# Single-residue swaps in a minibinder against a fumarylacetoacetate hydrolase family protein

## The target, its site and the starting design

The target was a fumarylacetoacetate hydrolase family protein from a Chloroflexota bacterium, a sequence that may be one domain of the full protein. Every structure and every binding effect described here was computed; nothing was measured.

Target sequence: MLRPASFRDFYAFEQHVRTVWERRGGDIPEAWYRLPIFYFSNTSELRGPGDRVWAPRGSSELDFELEVGAVVDTPVYNLPEERAAEAIGGYLVVNDWSARDLQRDESTVRLGPAKGKDFALTIGPWIVTPDELADRWATDALSPDLAMTASVTGADGRTVVVANGSWASARYSFAQMLARASADVHVRPGELLGSGTVGTGCLLEVKDQTLGRWLEPSDVVTLAIERIGELTTPIVARPAS

Starting binder, a minibinder of 79 residues: MTFEEKLRAAREEFERELAEIEADEDDEREPTFGMRRSGESLPLFVTVAPSQMTLAIAFVLQAFLLFREDGREQEARRR

Predicted starting complex, target first:
């Protein structure tokens, strides 16, 4: 049976990228507008619908990240973007869990995120083929205009909508992202790509105007992408180790 | 091996490994992981206990790639 060999987490939504750079006191680098940029994340903590998630040791700033994911279904190497869409087998909801305090500390070294991200990655519930979305994919559009939403239900049973965006707002298509990923690199069937966080798609962006706090035990996080699915995760206290 | 034989072998492996993973007795949820495509009358999915979900993902991903490969081979033969 197949565990994905990689998850390349891209950074394709300008609103999210702007929020990150503004918190660092700067402007979006020019290179972001020229290149679809990614880092390699961990696939050894891959989870699915219903799997519990908790804040990693030393973190008090657990966040979700609402992304579109893509599954590569054909071997690719040096694939031009005009051909790259053919290698995208399907799409799914991705939650790129983030420990913002750990991530912030690590970013001061400028090596890239690691412990702030690698503790959990949740995907599903459906892998949806591109033909399922064809009626919503305008000719020559980079991405379909499908709503992307997130909500948090707390211990009191009250639900707060915390994210409301669209896949259409992506600056880069998955074809463009895969073309870059495959430049002098073999990308194999079963490898995953993440779009990056849609605008409003995490508490880092919208906490103060929505939930008013980070995630905590007994929260239930629900991510949804129109026509693709609804991904629900219960947050729990870190298990005794 | 044919597509059907590959899928059957993958399913048998999944079922064997599933039998070795106990469901959490305190968790009665039965989440689903699967694949959907247009024109497919029999989509593939599994419904499992949360403790079994990582195995379900691995199986569904393998089955998904087998479906995609088979579809490309059939299309190539029709040319």
């Amino acid at each position: 049976m197949l565990r994905p060999a990689s998850f390349r987490d891209f950074y394709a939504f300008e609103q999210h990228v702007r929020t990150v750079w503004e918190r660092r006191g700067g402007d979006i680098p020019e290179a972001w507008y020229r290149l679809p940029i990614f880092y390699f994340s961990n696939t050894s903590e891959l989870r699915g619908p219903g799997d519990r998630v908790w804040a990693p040791r030393g973190s008090s700033e657990l966040d979700f990240e609402l992304e579109v994911g893509a599954v590569v279904d054909t071997p690719v190497y040096n694939l031009p973007e005009e051909r790259a869409a053919e290698a995208i087998g399907g799409y799914l909801v991705v939650n790129d869990w983030s420990a913002r305090d750990l991530q912030r500390d690590e970013s001061t070294v400028r090596l890239g995120p690691a412990k702030g991200k690698d503790f959990a990655l949740t995907i599903g519930p459906w892998i949806v083929t591109p033909d399922e979305l064809a009626d919503r994919w305008a000719t020559d559009a980079l991405s379909p205009d499908l709503a992307m939403t997130a909500s948090v239900t707390g211990a009191d049973g009250r639900t707060v909508v915390v994210a409301n965006g669209s896949w259409a707002s992506a600056r880069y298509s998955f074809a463009q992202m895969l073309a870059r990923a495959s430049a002098d690199v073999h990308v194999r069937p079963g490898e995953l790509l993440g779009s990056g966080t849609v605008g409003t798609g995490c508490l880092l962006e919208v906490k103060d105007q929505t939930l008013g706090r980070w995630l905590e035990p007994s929260d239930v996080v629900t991510l949804a992408i129109e026509r693709i699915g609804e991904l629900t995760t219960p947050i729990v206290a870190r298990p005794a180790s | 091996m044919t597509f059907e034989e590959k899928l059957r072998a993958a399913r048998e492996e999944f079922e064997r490994e599933l039998a070795e993973i106990e469901a959490d007795e305190d968790d009665e949820r039965e989440p689903t992981f699967g694949m959907r495509r247009s024109g497919e009358s029999l989509p593939l999915f599994v419904t499992v206990a949360p403790s079994q979900m990582t195995l379900a993902i691995a199986f569904v991903l393998q089955a998904f790639l087998l479906f995609r490969e088979d579809g490309r081979e059939q299309e190539a033969r029709r040319r």

The site combined several surfaces. The target's first residues, Met1 to Pro4, lay beside a loop running from Thr43 to Arg52. A strand from Ile123 to Val128 offered an exposed backbone and the broad aromatic face of Trp126, and it led into an acidic corner at Asp131 and Glu132. Asp73 formed a second acidic patch, close to the nonpolar Val71.

In the starting design, the binder's first strand (residues 29 to 37) paired with the target strand, joining backbone to backbone at Ile127 and Thr129. Its second helix (residues 50 to 72) crossed the target's N-terminus and reached Asp73, while its first helix touched Met1. Each mutant below was compared with the reference, meaning the best design up to that point.

## I57V

As a result of I57V, affinity was predicted to increase, by a plain margin. Residue 57 sat on the binder's second helix, where Ile57 had packed against target Arg47 and Ile123. The shorter Val57 kept both neighbors and also met target Leu46. Elsewhere, the binder's Glu17 gained a salt bridge with target Arg3, while the binder's Asp24 lost one with target Arg52. A slightly smaller nonpolar side chain may have fitted this shallow surface better, though the distant shifts could have contributed. The swap was carried forward, and I57V became the reference.

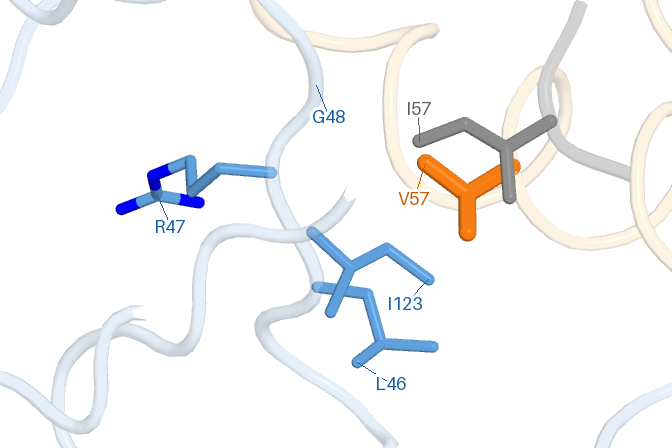
Close-up of I57V, with the old side chain in gray, the new one in orange and target residues Leu46, Arg47, Gly48 and Ile123 in blue. In every panel, a dashed line is a polar contact in that particular model; the text goes by what most predictions agree on, which may be fewer bonds.

## Q62V

Q62V was evaluated for its effect on binding to the target, and the predicted call was strongly unfavorable. In the reference, the side chain of Gln62, on the second helix, hydrogen-bonded to the backbone of target Leu2 and lay against that residue. Val62 still touched Leu2 but could not form the hydrogen bond. The likely cost was an unmet polar group on the target's N-terminal stretch. The reference kept Gln62.

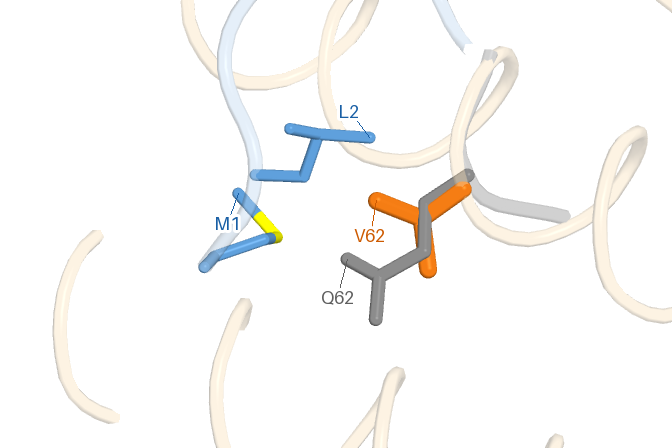
Close-up of Q62V, with target residues Met1 and Leu2.

## R36H

The model said that R36H greatly weakened the interface with the target. Arg36 lay in the middle of the binder's first strand. Its side chain spread over target Trp126, Val128 and Glu132, while its backbone paired with Ile127 and Thr129. His36 kept Trp126 and the pairing with Ile127, and gained a hydrogen bond to Glu132, but lost Val128 and the backbone bonds to Thr129. A shorter side chain with less positive charge probably served this acidic corner less well. The mutant was set aside.

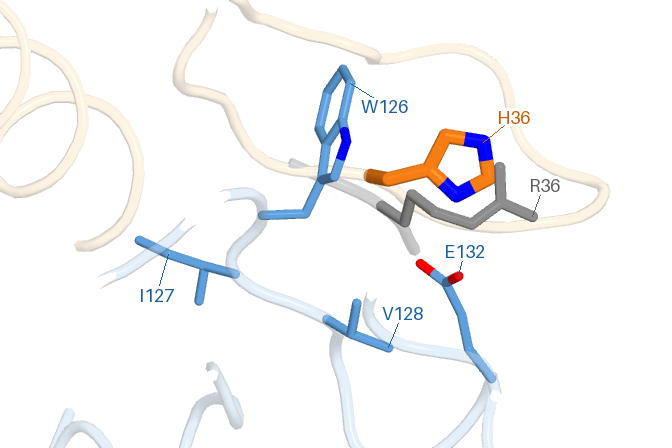
Close-up of R36H, with target residues Trp126, Ile127, Val128 and Glu132.

## E17D

Were the binder to take on E17D, the predicted result would be no change in binding. Glu17, on the first helix, had bridged to target Arg3 and hydrogen-bonded to the backbone of target Met1. Asp17 carried the same charge on a shorter side chain, and it only rested against Met1. Those losses may have been offset elsewhere, since the binder's Arg29 formed a salt bridge with target Asp51. With no gain, Glu17 stayed in the reference.

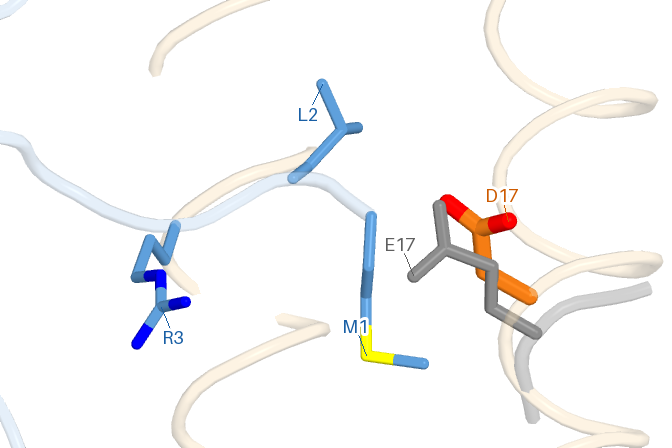
Close-up of E17D, with target residues Met1, Leu2 and Arg3.

## R36E

As a result of R36E, affinity was predicted to decrease sharply. This swap returned to the strand position beside target Trp126 and Glu132. Glu36 preserved the backbone bonds to Ile127 and Thr129 and still met Trp126, but it lost Val128 and placed a negative charge next to the negative Glu132. Repulsion between like charges was the probable penalty, and intact backbone pairing did not rescue the mutant. Arg36 remained.

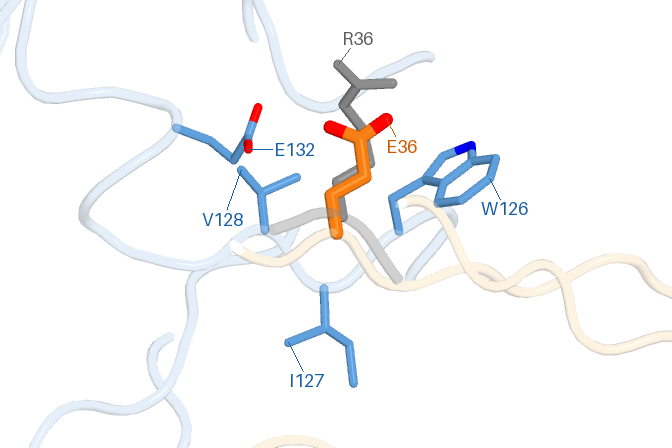
Close-up of R36E, with target residues Trp126, Ile127, Val128 and Glu132.

## R72P

R72P was evaluated next, and the predicted call was strongly unfavorable. Arg72, near the end of the second helix, had formed a salt bridge with target Asp73 and hydrogen bonds to Thr74 and the backbone of Glu86. Pro72 kept no lasting contact with the target. Proline has no charge to offer Asp73 and also tends to disturb helices, so the two effects could not be separated here. The reference was unchanged.

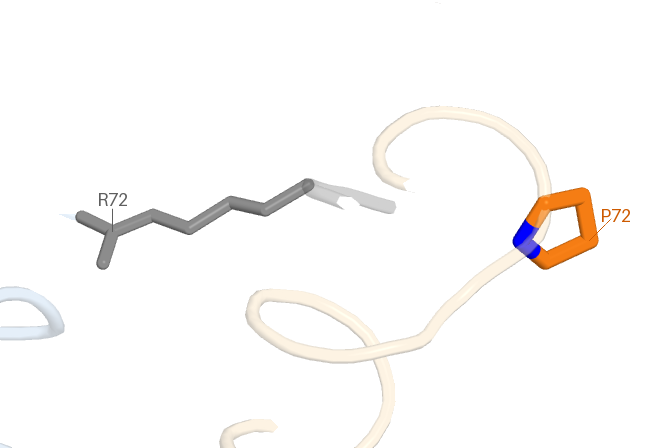
Close-up of R72P, with the old binder laid onto the new pose and no target residue close enough to be drawn.

## M35E

The model said that M35E greatly weakened the interface with the target. Met35, on the first strand, had only grazed target Trp126 and Ile127. With Glu35 the prediction no longer settled on a trustworthy placement of the binder, so there were no new contacts to interpret. A charged group beside these nonpolar neighbors was a plausible cause, but an unproven one. Met35 was retained.

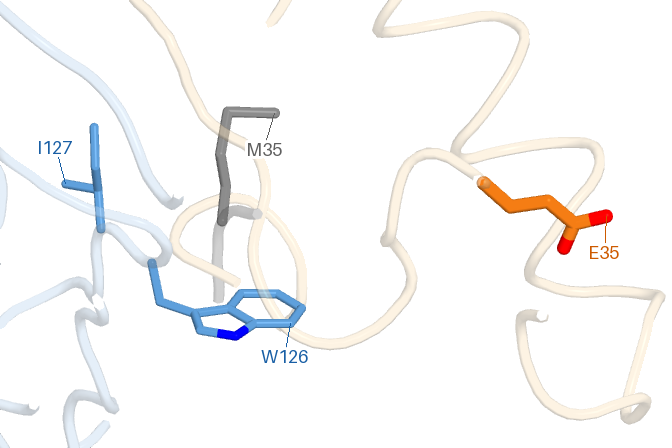
Close-up of M35E, with the variant laid onto the earlier design's pose and target residues Trp126 and Ile127.

## P50L

Were the binder to take on P50L, the predicted result would be a large loss of binding. Pro50 stood at the start of the second helix, only lightly touching target Asp51 and Arg52. Leu50 again left the binder without a reliable predicted position. Such slight original contacts did not explain so large a loss. The mutant was not adopted.

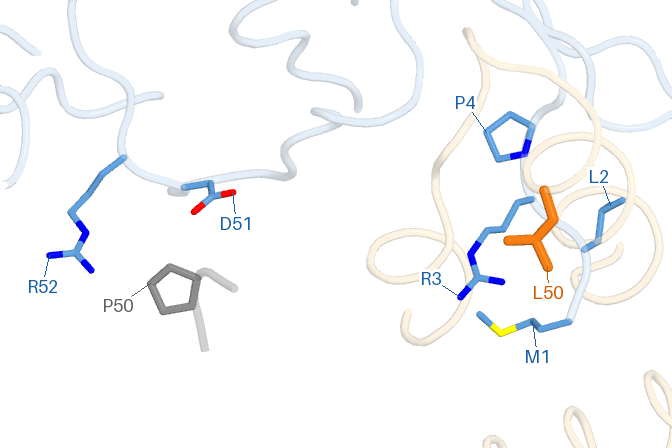
Close-up of P50L, with the variant laid onto the earlier design's pose and target residues Met1, Leu2, Arg3, Pro4, Asp51 and Arg52.

## R68E

As a result of R68E, affinity was predicted to hold. Arg68, on the second helix, had formed a salt bridge with target Asp73 while lying against Asp73 and Gly89. Glu68 replaced that attraction with like charges, yet it stayed packed against the same residues. This retained packing may have softened the change, but the contacts did not fully explain why reversing the charge cost so little. The reference kept Arg68.

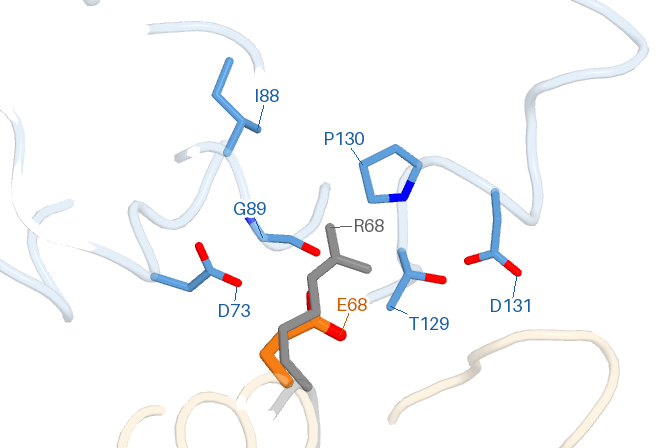
Close-up of R68E, with target residues Asp73, Ile88, Gly89, Thr129, Pro130 and Asp131.

## T32M

T32M was evaluated for its effect on binding to the target, and the predicted call was neutral. Thr32, on the first strand, had made only passing contact with target Pro49 and Pro125. The longer, nonpolar Met32 reached target Trp126 and packed there. Elsewhere, the binder's Arg29 gained a salt bridge with target Asp51. The added contact apparently brought no net benefit, and Thr32 stayed.

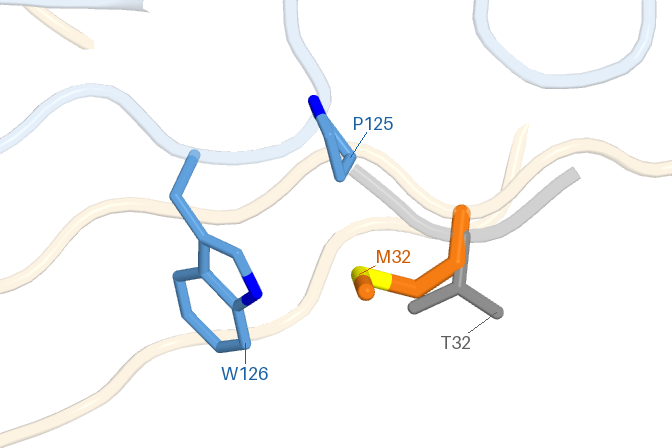
Close-up of T32M, with target residues Pro125 and Trp126.

## E40R

The model said that E40R greatly weakened the interface with the target. Glu40, on the binder's second strand, had come only marginally close to target Glu132. Arg40 might have been expected to suit that acidic neighbor, but it formed no stable contact with the target. The binder's Leu61 also lost target Leu192, and its Arg72 lost the backbone of Glu86. These changes did not clearly account for the size of the drop. Glu40 was kept.

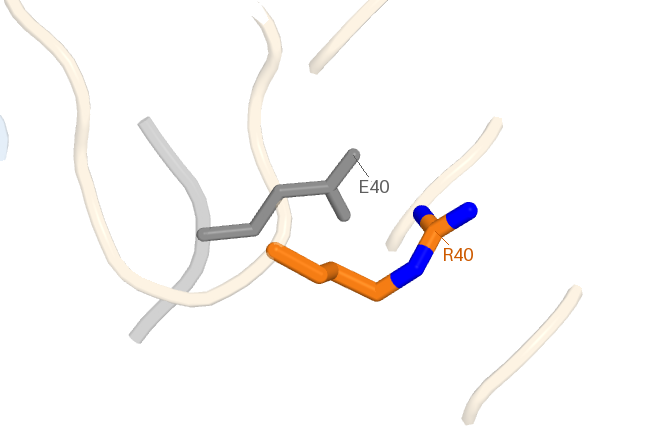
Close-up of E40R, with the old binder laid onto the new pose and no target residue close enough to be drawn.

## G34A

Were the binder to take on G34A, the predicted result would be a large loss of binding. Gly34, on the first strand, had joined its backbone to target Pro125 and Ile127. Ala34 kept those bonds and added a methyl group that touched Trp126. At the same time, the binder's Arg36 lost Val128 and its Arg37 lost Thr129. Even a small side chain may have crowded this tightly paired strand. The mutant was rejected.

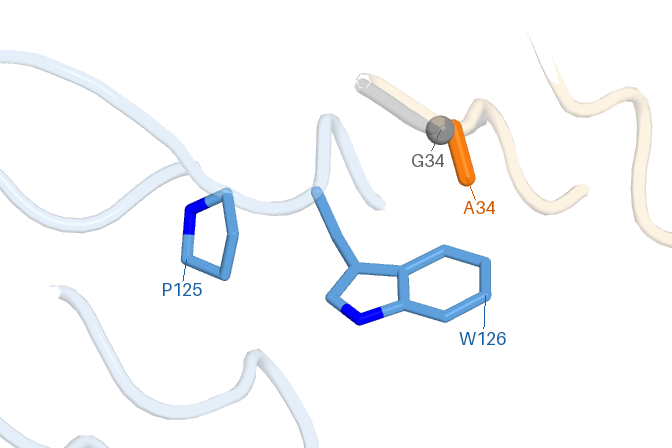
Close-up of G34A, with target residues Pro125 and Trp126.

## E13Q

As a result of E13Q, affinity was predicted to hold. Glu13, on the first helix, had hydrogen-bonded to the backbone of target Met1 and packed against that residue. Gln13 had nearly the same size but no charge, and it kept only a faint contact. The prediction therefore seemed to depend little on this interaction at the edge of the site. The reference did not change.

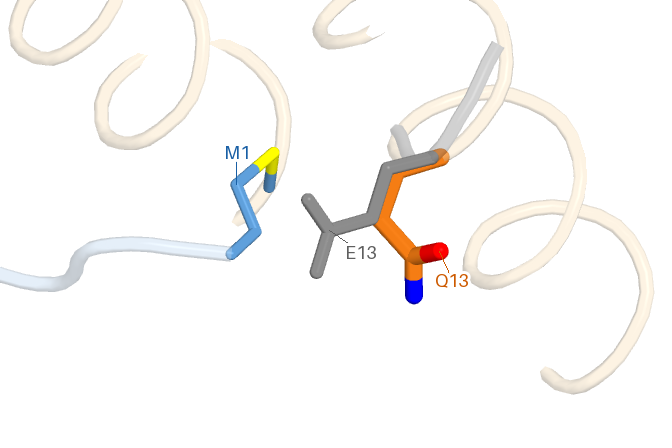
Close-up of E13Q, with target residue Met1.

## F14W

F14W was evaluated for its effect on binding to the target, and the predicted call was strongly unfavorable. Phe14, on the first helix, had packed against target Met1, and the larger Trp14 did the same. The binder's Glu17 and Arg72, however, lost their hydrogen bonds to the backbones of Met1 and Glu86. The extra bulk may have been hard to accommodate, although the local contact gave no sign of it. Phe14 was retained.

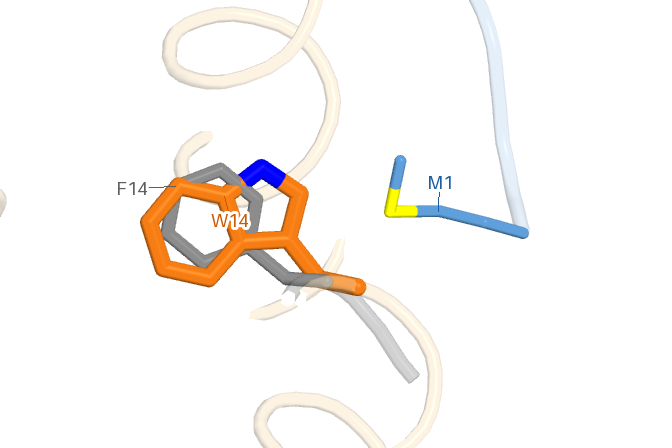
Close-up of F14W, with target residue Met1.

## R29K

The model said that R29K weakened the interface with the target, by a plain rather than a large margin. Arg29, at the start of the first strand, had barely reached target Gly50, and Lys29 held no steady contact at all. Positive charge was preserved, so charge alone did not explain the result. The binder's Glu17 also lost its links to target Met1 and Arg3, which may have mattered more. Arg29 stayed in place.

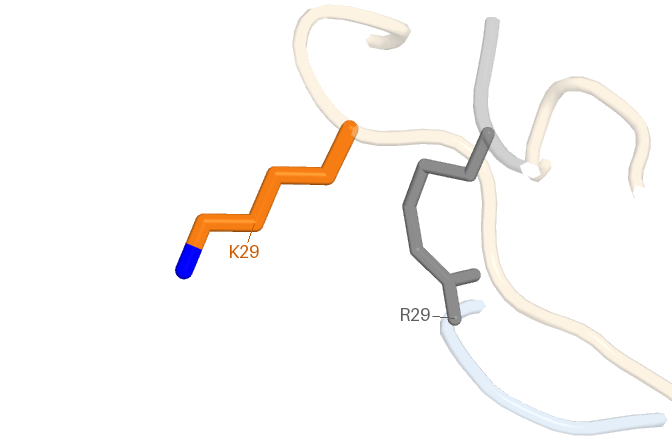
Close-up of R29K, with the old binder laid onto the new pose and no target residue close enough to be drawn.

## G34R

Were the binder to take on G34R, the predicted result would be a large loss of binding. The backbone bonds from position 34 to target Pro125 and Ile127 survived, and the long Arg34 side chain lay on Trp126. Elsewhere, the binder's Phe64 lost target Val71. As with alanine, contact with Trp126 did not compensate, which was consistent with a strand that had little room for any side chain here. Gly34 remained.

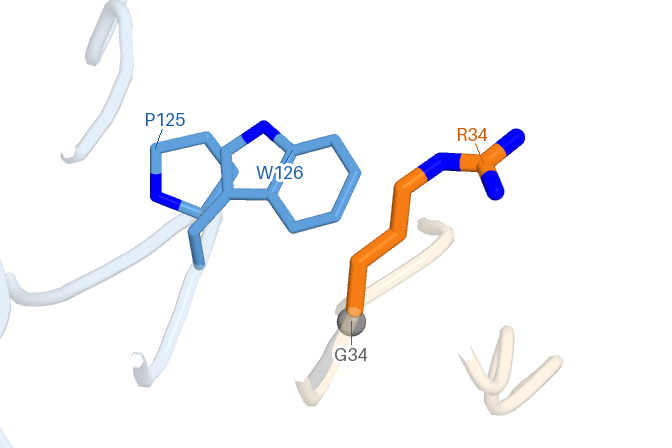
Close-up of G34R, with target residues Pro125 and Trp126.

## P31V

As a result of P31V, affinity was predicted to increase, by a plain margin. Pro31, on the first strand, had only skimmed target Pro49, whereas Val31 packed firmly against it. The binder's Arg29 gained a salt bridge with target Asp51, and its Thr54 a hydrogen bond to the backbone of Ser44. Those two distant gains had also accompanied the neutral E17D and T32M, so they were unlikely to explain the benefit alone. The better nonpolar contact at Pro49 was a reasonable inference. The swap was carried forward.

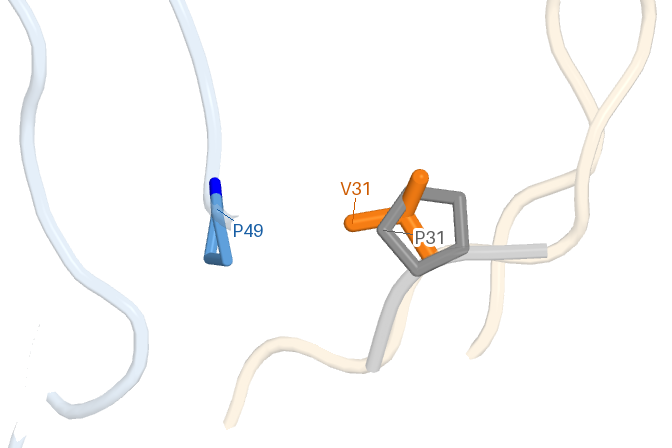
Close-up of P31V, with target residue Pro49.

## The final design

The best design overall carried I57V/P31V and was predicted to bind better than the starting design, with a confidently modelled interface.

Final binder sequence: MTFEEKLRAAREEFERELAEIEADEDDEREVTFGMRRSGESLPLFVTVAPSQMTLAVAFVLQAFLLFREDGREQEARRR

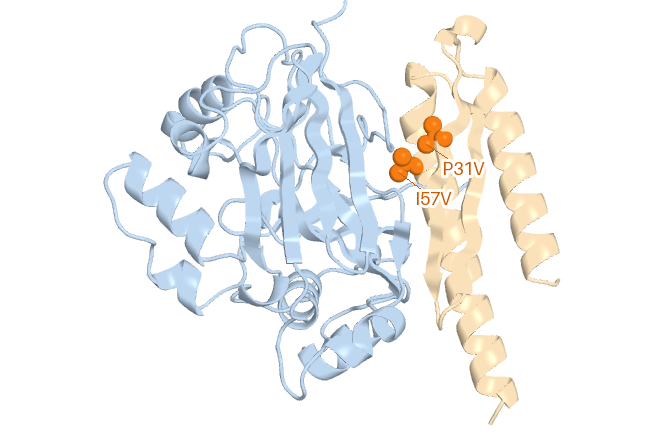
The whole final complex, with the target in pale blue, the binder in pale orange and the side chains that differ from the start as orange spheres.

## What this target wants from a binder

The predictions favored a binder whose first strand paired with the target strand through Pro125, Ile127 and Thr129. Within it, position 34 called for glycine, since both alanine and arginine were costly despite intact backbone bonds. Position 36 called for arginine, whose long, positive side chain suited Trp126, Val128 and Glu132; histidine and glutamate both fell far short. Position 31 favored valine over proline against Pro49, and position 29 favored arginine over lysine, for reasons less clear.

On the second helix, a compact nonpolar residue was favored at position 57, near Leu46 and Ile123. Position 62 needed a polar side chain able to hydrogen-bond to the backbone of Leu2. Arginine at position 72 suited Asp73, although proline was too disruptive a replacement to show that charge alone mattered. At position 68, either charge was tolerated. Leu61, Phe64 and Leu65 filled the nonpolar surface around Val71, Ile127 and Pro189, but they were never varied, so their importance rested on contacts alone.

On the first helix, phenylalanine was preferred to tryptophan at position 14, while positions 13 and 17 tolerated close relatives of glutamate. The predictions advised against a negative charge beside Glu132, a side chain at position 34, and the tested changes at positions 35, 40 and 50, where light contact with the target proved no guide to the predicted cost. New contacts were not sufficient evidence of improvement either: reaching Trp126 from position 32 or 34 brought no predicted gain.